Client: The target is a bacterial DUF3303 domain-containing protein: MKKFMVIETFRSGCKDLVYKRFEEKGRLLPQGLNFVESWLEKDGKRCFQLMETNNFSLFEIWIQNWNDLVDFEVIEIGEKPRAK

The starting antibody Fv, numbered sequentially along each chain, is: VH: EVQLQESGPSLVKPSQTLSLTCSVTGDSVKRYYFSWIRKFPGNKLEYMGYISNDGRTYYHPSLKSRISITRDTSKNQHYLQLSSVTTEDTATYYCANLARGYWGEGTLVTVSA VL: DIVLTQSPATLSVTPGDSVSLSCRASQSVGDILHWYQQKSHESPRLLIKYATELDSGIPSRFSGSGSGTDFTLSINSVETEDFGMYFCQQQYSDHRTFGGGTKLEIK

Modelled complex:
Amino acid sequence: MKKFMVIETFRSGCKDLVYKRFEEKGRLLPQGLNFVESWLEKDGKRCFQLMETNNFSLFEIWIQNWNDLVDFEVIEIGEKPRAK
Amino acid sequence: EVQLQESGPSLVKPSQTLSLTCSVTGDSVKRYYFSWIRKFPGNKLEYMGYISNDGRTYYHPSLKSRISITRDTSKNQHYLQLSSVTTEDTATYYCANLARGYWGEGTLVTVSA
Amino acid sequence: DIVLTQSPATLSVTPGDSVSLSCRASQSVGDILHWYQQKSHESPRLLIKYATELDSGIPSRFSGSGSGTDFTLSINSVETEDFGMYFCQQQYSDHRTFGGGTKLEIK
């Protein structure tokens, strides 16, 4: 599976609404898009979320469930960094 | 509410490049995926490709050598280029966000000598 | 390529009839299958998303069912404004595809 780091930036005033929707409906992930792990930025303004899928188009479906509250950047993760 | 509007030439000569613009209003182009779809005579729909919320593209394999989808976020627009057109490229062209069901009105492009 | 096969190609009915339109996928698309209506000289209109979810503003006489490879669009008591083309569309894979369509026409 290809791995992606997703940077989620809460839209102004929307953080509590994100947690409310999550509590009521879960992550709203389509089949084939997997959550691995997430970390909240120290100041709470962004979340860094590791995800995996073989079908990049599935991000559209997931993002559309959340883009009223959150702005997204999806970064494909390559190989582990190597010392020279 | 997001609105989409296609614009560009209605007549293109064979071997030329077809260039279309999709103007997006109501929200930022950076929040959505946008697709290009065409409808041939005979009511057949063909998915051409998409540009993602952060600019990644996907193209239909049969078009991959001829198609380019790009955007200009400062103008809130995205674009279709299809090179080396033939009469078989005559169709109504739509831009759309499929997940939200937002479609432009479509623009008929005729490829004719 | 995920091929979507729609049947029947044409369905002739009288207003008030109830009908079902079939869409079969060549491989599983989960529930990521949408139904569109397109009338002459109009853009496609989203009816059903994710196989079963009625889009906002769509009359309740429309419903969708199925998952995986077999999907159905049902219209309970067809109205005169319902005549036109119906397409299924999968959004599971990067290479998104449409079915060949079903024409709903007046008998």
């Amino acid at each position: 599976m290809k791995k992606f780091m997703v940077i989620e930036t809460f839209r102004s005033g929307c953080k509590d609404l994100v947690y409310k929707r999550f509590e009521e409906k879960g992550r709203l992930l389509p089949q084939g898009l997997n959550f691995v792990e997430s970390w909240l930025e120290k100041d709470g303004k962004r979340c860094f979320q590791l995800m995996e899928t073989n079908n990049f188009s599935l991000f559209e479906i997931w993002i559309q469930n959340w883009n009223d509250l959150v702005d997204f950047e999806v970064i494909e993760i390559g190989e582990k960094p190597r010392a020279k | 509410e997001v609105q989409l509007q296609e614009s560009g030439p209605s007549l293109v000569k064979p071997s030329q490049t077809l260039s279309l613009t999709c103007s997006v209003t109501g929200d930022s182009v950076k929040r959505y995926y946008f697709s290009w779809i065409r409808k041939f005579p005979g009511n057949k729909l063909e998915y051409m490709g998409y540009i993602s919320n952060d600019g990644r593209t996907y193209y239909h394999p049969s078009l991959k050598s001829r198609i380019s989808i790009t955007r200009d976020t400062s103008k809130n627009q995205h674009y279709l280029q299809l090179s080396s057109v033939t009469t078989e490229d005559t169709a109504t062209y739509y831009c759309a966000n499929l997940a939200r069901g937002y479609w432009g009105e479509g623009t008929l492009v005729t490829v004719s000598a | 390529d995920i091929v979507l096969t729609q049947s029947p190609a044409t369905l002739s009915v009288t207003p008030g009839d109830s009908v079902s339109l079939s869409c079969r996928a060549s491989q599983s698309v989960g529930d990521i299958l949408h139904w569109y209506q397109q009338k002459s000289h109009e853009s496609p209109r989203l009816l059903i998303k994710y196989a079963t979810e009625l889009d906002s503003g769509i009359p309740s006489r429309f419903s969708g069912s199925g998952s995986g490879t077999d999907f159905t669009l049902s219209i309970n008591s067809v109205e005169t404004e319902d005549f036109g083309m119906y397409f299924c569309q999968q959004q599971y894979s990067d290479h998104r595809t449409f079915g060949g369509g079903t024409k709903l026409e007046i008998k």

Consultant: All structures and binding effects here are model predictions, and experiments might show something different.

Client: In light CDR3, S93 hydrogen-bonds through its backbone to target S57. What does S to Q at position 93 do?

Consultant: Predicted binding is essentially unchanged, so the parent sequence stays. Q93 makes the same bond, which needs no particular side chain.

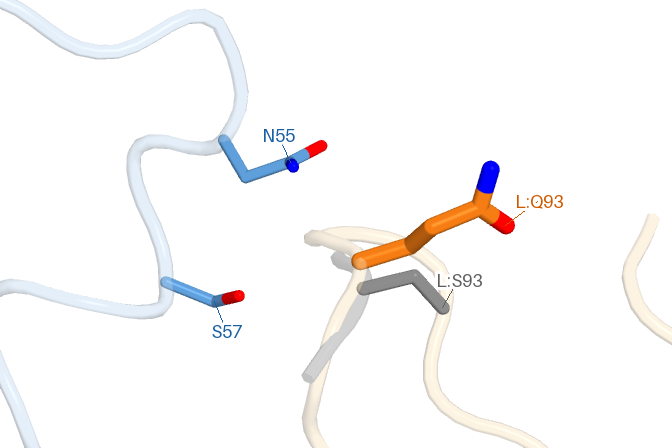
Light S to Q at position 93 beside target N55 and S57, with the old side chain gray, the new one orange and target residues blue. Throughout, dashed lines are the polar contacts of just the one model drawn; some don't hold up in repeat predictions, and the text doesn't count them.

Client: Heavy R31, in CDR1, forms a salt bridge with target D71, bonds to N67 through its backbone and lies against R11 despite their like charges. What about R to Y at position 31?

Consultant: It ranks far worse and is dropped. The model cannot place this variant on the target with confidence. Tyrosine cannot form the salt bridge, which may be an important anchor.

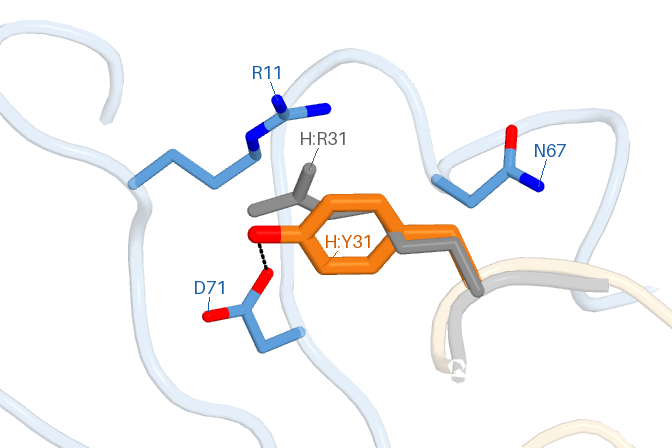
Heavy R to Y at position 31, with target R11, N67 and D71.

Client: Back at light S93, with its backbone bond to target S57, how does S to Y at position 93 fare?

Consultant: Predicted binding is improved, and this becomes the parent sequence. Y93 loses the bond and only grazes target N55 and S57, but neighboring light D94 now rests against N55. The benefit may come from how the loop sits.

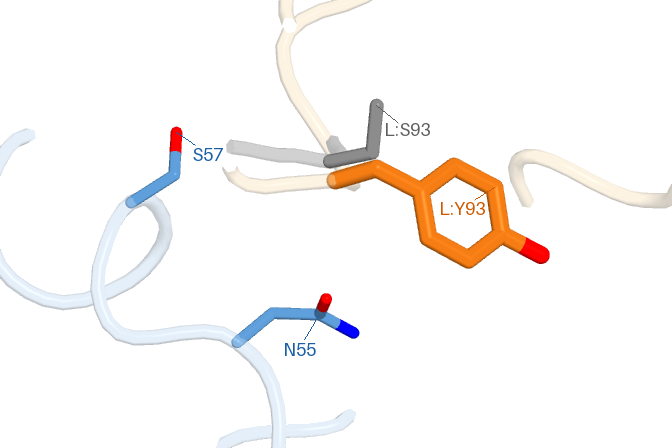
Light S to Y at position 93, with target N55 and S57.

Client: Light G30, in CDR1, just brushes target Q31. What happens with G to Y at position 30?

Consultant: The predicted effect is neutral, and glycine stays. The ring does settle against Q31, but contact with this polar loop residue apparently adds little.

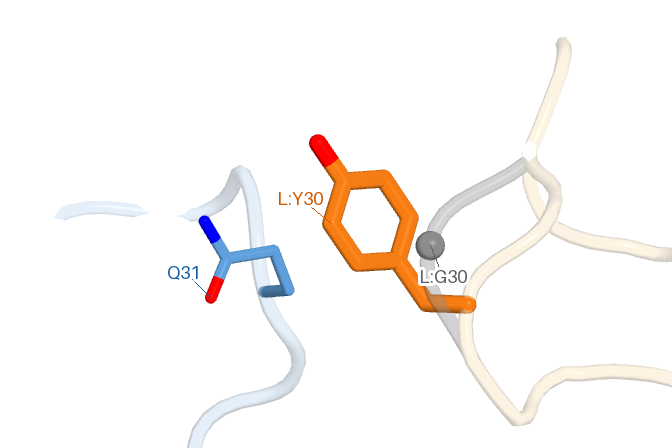
Light G to Y at position 30, with target Q31.

Client: Light D94, in CDR3, lies against target N55 and F56 and hydrogen-bonds to the backbone of F56 and S57. And D to E at position 94?

Consultant: Predicted affinity falls, so aspartate is kept. E94 has only a bond from its backbone to N55, and light Q91 and R96 lose their bonds to target S57. The charge is the same, so the extra length probably spoils a close fit to the start of the target helix.

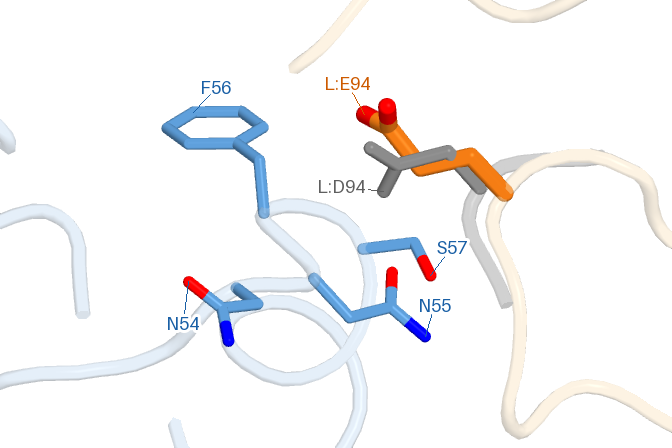
Light D to E at position 94, with target N55, F56 and S57.

Client: Light Y93 has only glancing contact with target N55 and S57. What comes of Y to I at position 93?

Consultant: The mutation is computed to be strongly unfavorable and is discarded. I93 regains the backbone bond to S57, but light D94 loses its packing against target N55 and F56 and its bond to the F56 backbone. Isoleucine branches close to the main chain, which may push the loop out of position.

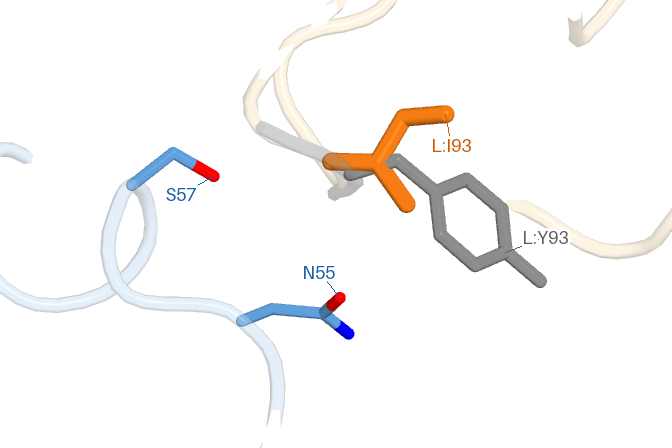
Light Y to I at position 93, with target N55 and S57.

Client: And replacing that same lightly touching residue by Y to T at position 93 of the light chain?

Consultant: It ranks worse, though by less than isoleucine, and tyrosine stays. The backbone bond to target S57 returns, while light Y92 and D94 lose contact with N55, and D94 loses its bond to F56. Threonine is also branched near the backbone, which fits the idea that this position matters through its neighbors.

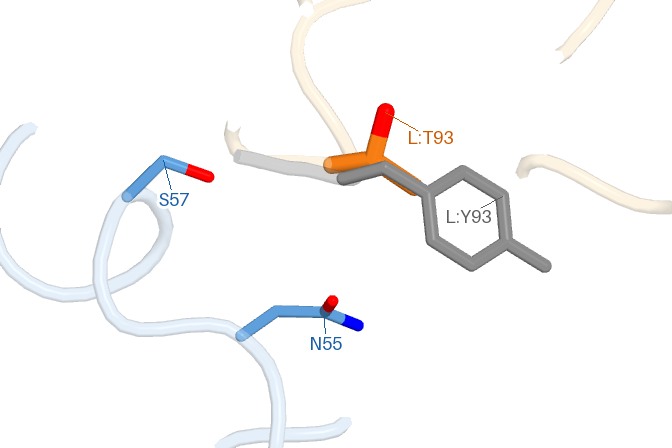
Light Y to T at position 93, with target N55 and S57.

Client: Heavy Y33, in CDR1, sits against F56, F59 and E60 on the target helix. What does Y to F at position 33 do?

Consultant: Predicted affinity rises, and the mutation is carried forward. F33 keeps all three contacts, and the backbone of heavy A99 gains a bond to E60, although heavy R56 now approaches the like-charged target K2. The ring seems to suit this largely hydrophobic patch better without a hydroxyl to bury.

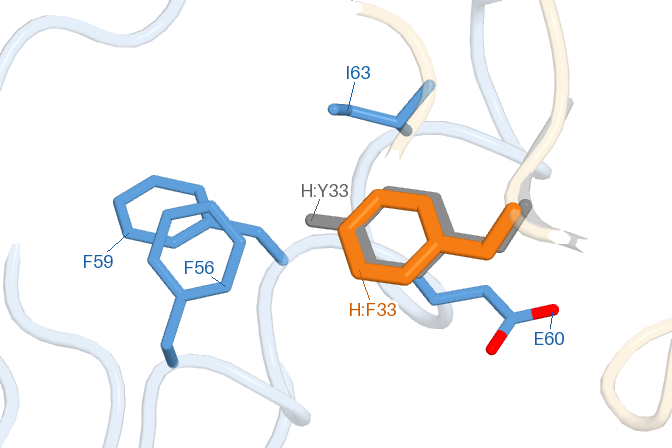
Heavy Y to F at position 33, with target F56, F59, E60 and I63.

Client: In this parent sequence, light G30 still hardly touches target Q31. How does G to Y at position 30 do here?

Consultant: It ranks about the same and is not adopted. Y30 again leans on Q31, while light Y93 loses contact with target N55. In neither background does the added ring bring a predicted gain.

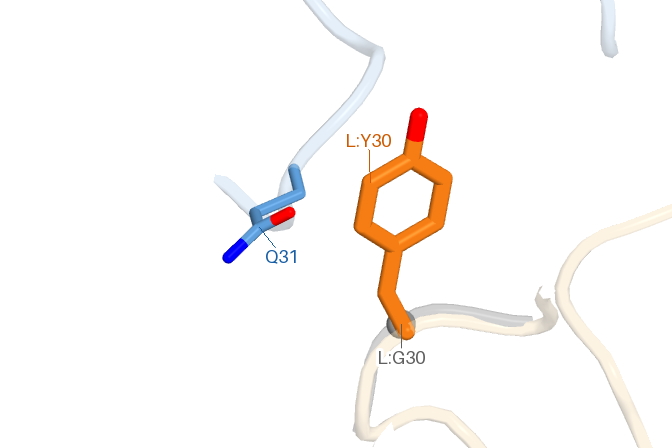
Light G to Y at position 30 in the heavy F33 background, with target Q31.

Client: Light Q91, in CDR3, hydrogen-bonds to target E60, bonds to S57 through its backbone and touches I61. What about Q to L at position 91?

Consultant: The predicted effect is positive, giving a new parent sequence. L91 keeps only the I61 contact, and light R96 loses a bond to S57. However, the backbone of heavy L98 now bonds to E60, heavy Y50 meets S57, and light Y92 reaches target G32. Leucine probably suits the nonpolar I61 better, while E60 finds other partners.

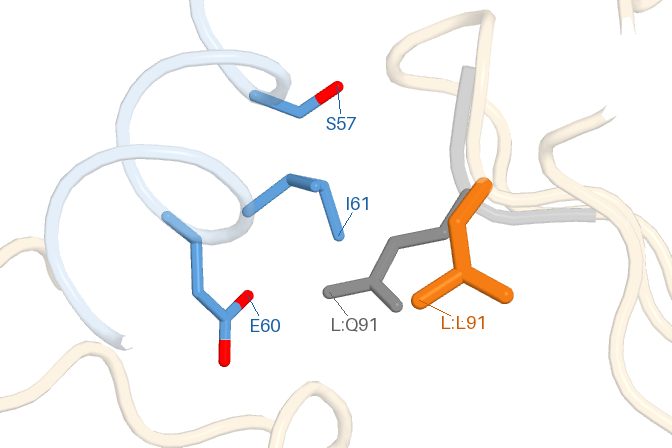
Light Q to L at position 91, with target S57, E60 and I61.

Client: Heavy F33 rests on target F56, F59 and E60. What is the result of F to E at position 33?

Consultant: It ranks far worse, with no reliable bound arrangement, so phenylalanine stays. A likely cause is that glutamate removes the aromatic packing and puts a negative charge beside E60.

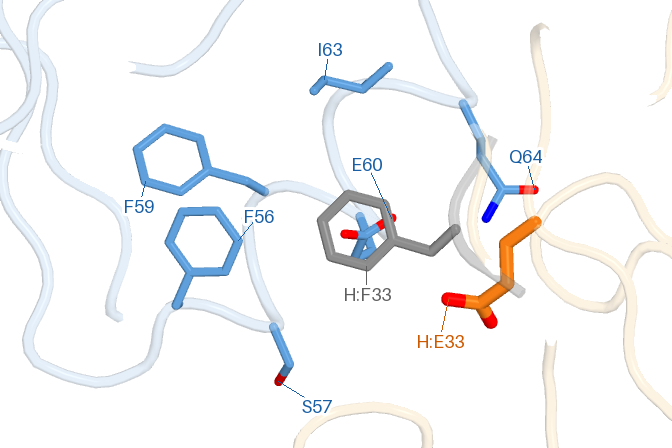
Heavy F to E at position 33, with target F56, F59 and E60 among the surrounding residues.

Client: Heavy A99, in CDR3, touches target E60 and Q64, and its backbone bonds to E60. What about A to Q at position 99?

Consultant: Predicted binding is reduced, and alanine is retained. Q99 contacts E60, I61 and Q64, but both it and heavy L98 lose their backbone bonds to E60. A small side chain probably lets the loop come close enough to make them.

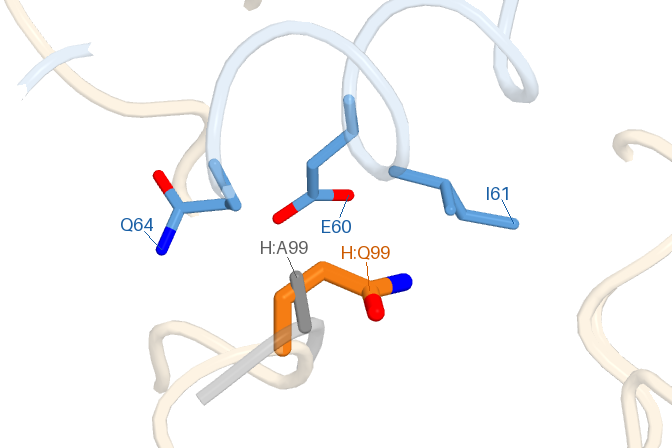
Heavy A to Q at position 99, with target E60, I61 and Q64.

Client: Heavy Y32, in CDR1, only skims target N67. How does Y to G at position 32 turn out?

Consultant: It is computed to be unfavorable and is left out. G32 has no lasting target contact. Heavy R100 gains packing against target Q64, but the heavy L98 bond to E60 and the light Y92 contact with target G32 disappear. The tyrosine may brace the binding loops, whereas glycine leaves a gap and adds flexibility.

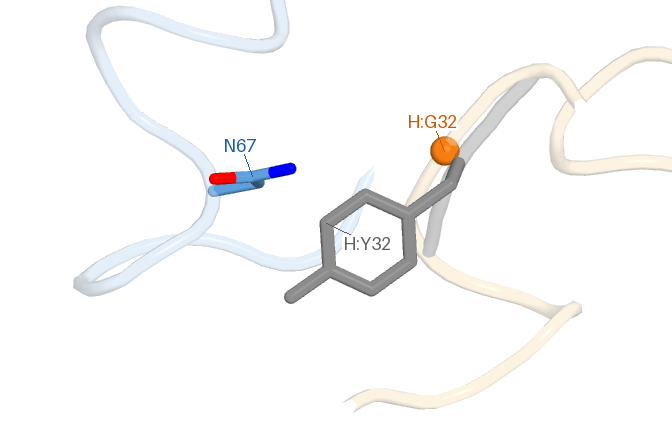
Heavy Y to G at position 32, with target N67.

Client: Heavy R31 pairs with target D71, bonds to N67 and sits beside the positive R11. What if the charge is reversed, with R to D at position 31?

Consultant: Predicted affinity falls sharply, so arginine stays. D31 forms a salt bridge with R11 and keeps the backbone bond to N67, but it now faces the negative D71, and heavy L98 loses its bond to E60. Together with the tyrosine variant, this suggests that pairing with D71 matters more than relieving repulsion from R11.

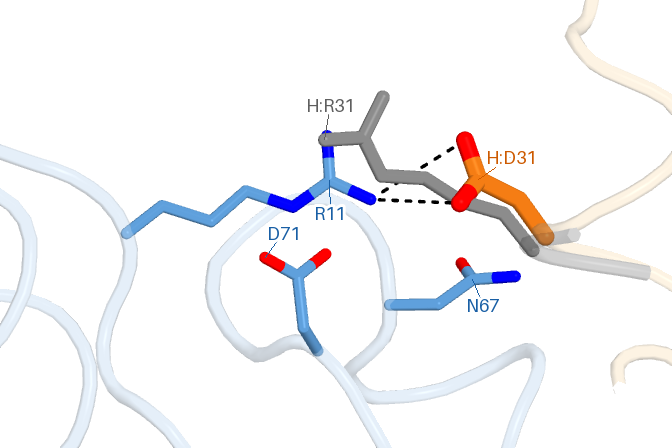
Heavy R to D at position 31, with target R11, N67 and D71.

Client: Heavy D54, in CDR2, hydrogen-bonds to the backbone of V74 in a target strand. What does D to F at position 54 do?

Consultant: The predicted effect is negative, and the parent sequence stands. F54 lies against target F56, E73 and V74 but cannot make that bond. Heavy Y50 and S52 lose their contacts with target S57 and F56, respectively, and heavy L98 loses its bond to E60. The exposed strand backbone seems to need a small polar partner.

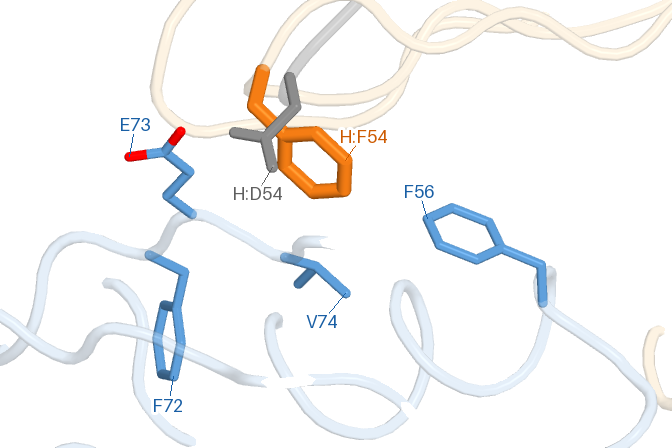
Heavy D to F at position 54, with target F56, F72, E73 and V74.

Client: Which design is best overall?

Consultant: The one combining light S to Y at position 93, heavy Y to F at position 33 and light Q to L at position 91. It ranks far better than the start and has a confidently predicted interface: VH: EVQLQESGPSLVKPSQTLSLTCSVTGDSVKRYFFSWIRKFPGNKLEYMGYISNDGRTYYHPSLKSRISITRDTSKNQHYLQLSSVTTEDTATYYCANLARGYWGEGTLVTVSA VL: DIVLTQSPATLSVTPGDSVSLSCRASQSVGDILHWYQQKSHESPRLLIKYATELDSGIPSRFSGSGSGTDFTLSINSVETEDFGMYFCQQLYYDHRTFGGGTKLEIK

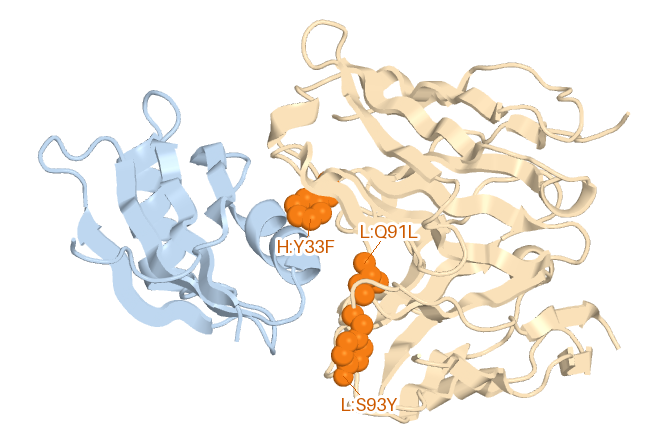
The final complex, with the target pale blue, the binder pale orange and side chains that differ from the start as orange spheres.

Client: What does this target want from a binder?

Consultant: The predictions favor nonpolar side chains against its helix, with heavy F33 on target F56 and F59, and light L91 on I61. Target E60 takes polar partners: light R96, heavy N97 and the backbones of heavy L98 and A99, probably helped by a small residue at 99.

Around that center, they favor positive heavy R31 for target D71, and short, polar heavy D54 and light D94 for the backbone at V74 and S57. Tyrosines at heavy 32 and light 93 appear to support the loops. They disfavor an acid at heavy 31 or 33, a ring at heavy 31 or 54, glycine at heavy 32, isoleucine or threonine at light 93, and longer side chains at light 94 or heavy 99. Extra contact, as at light 30, is no predicted gain by itself.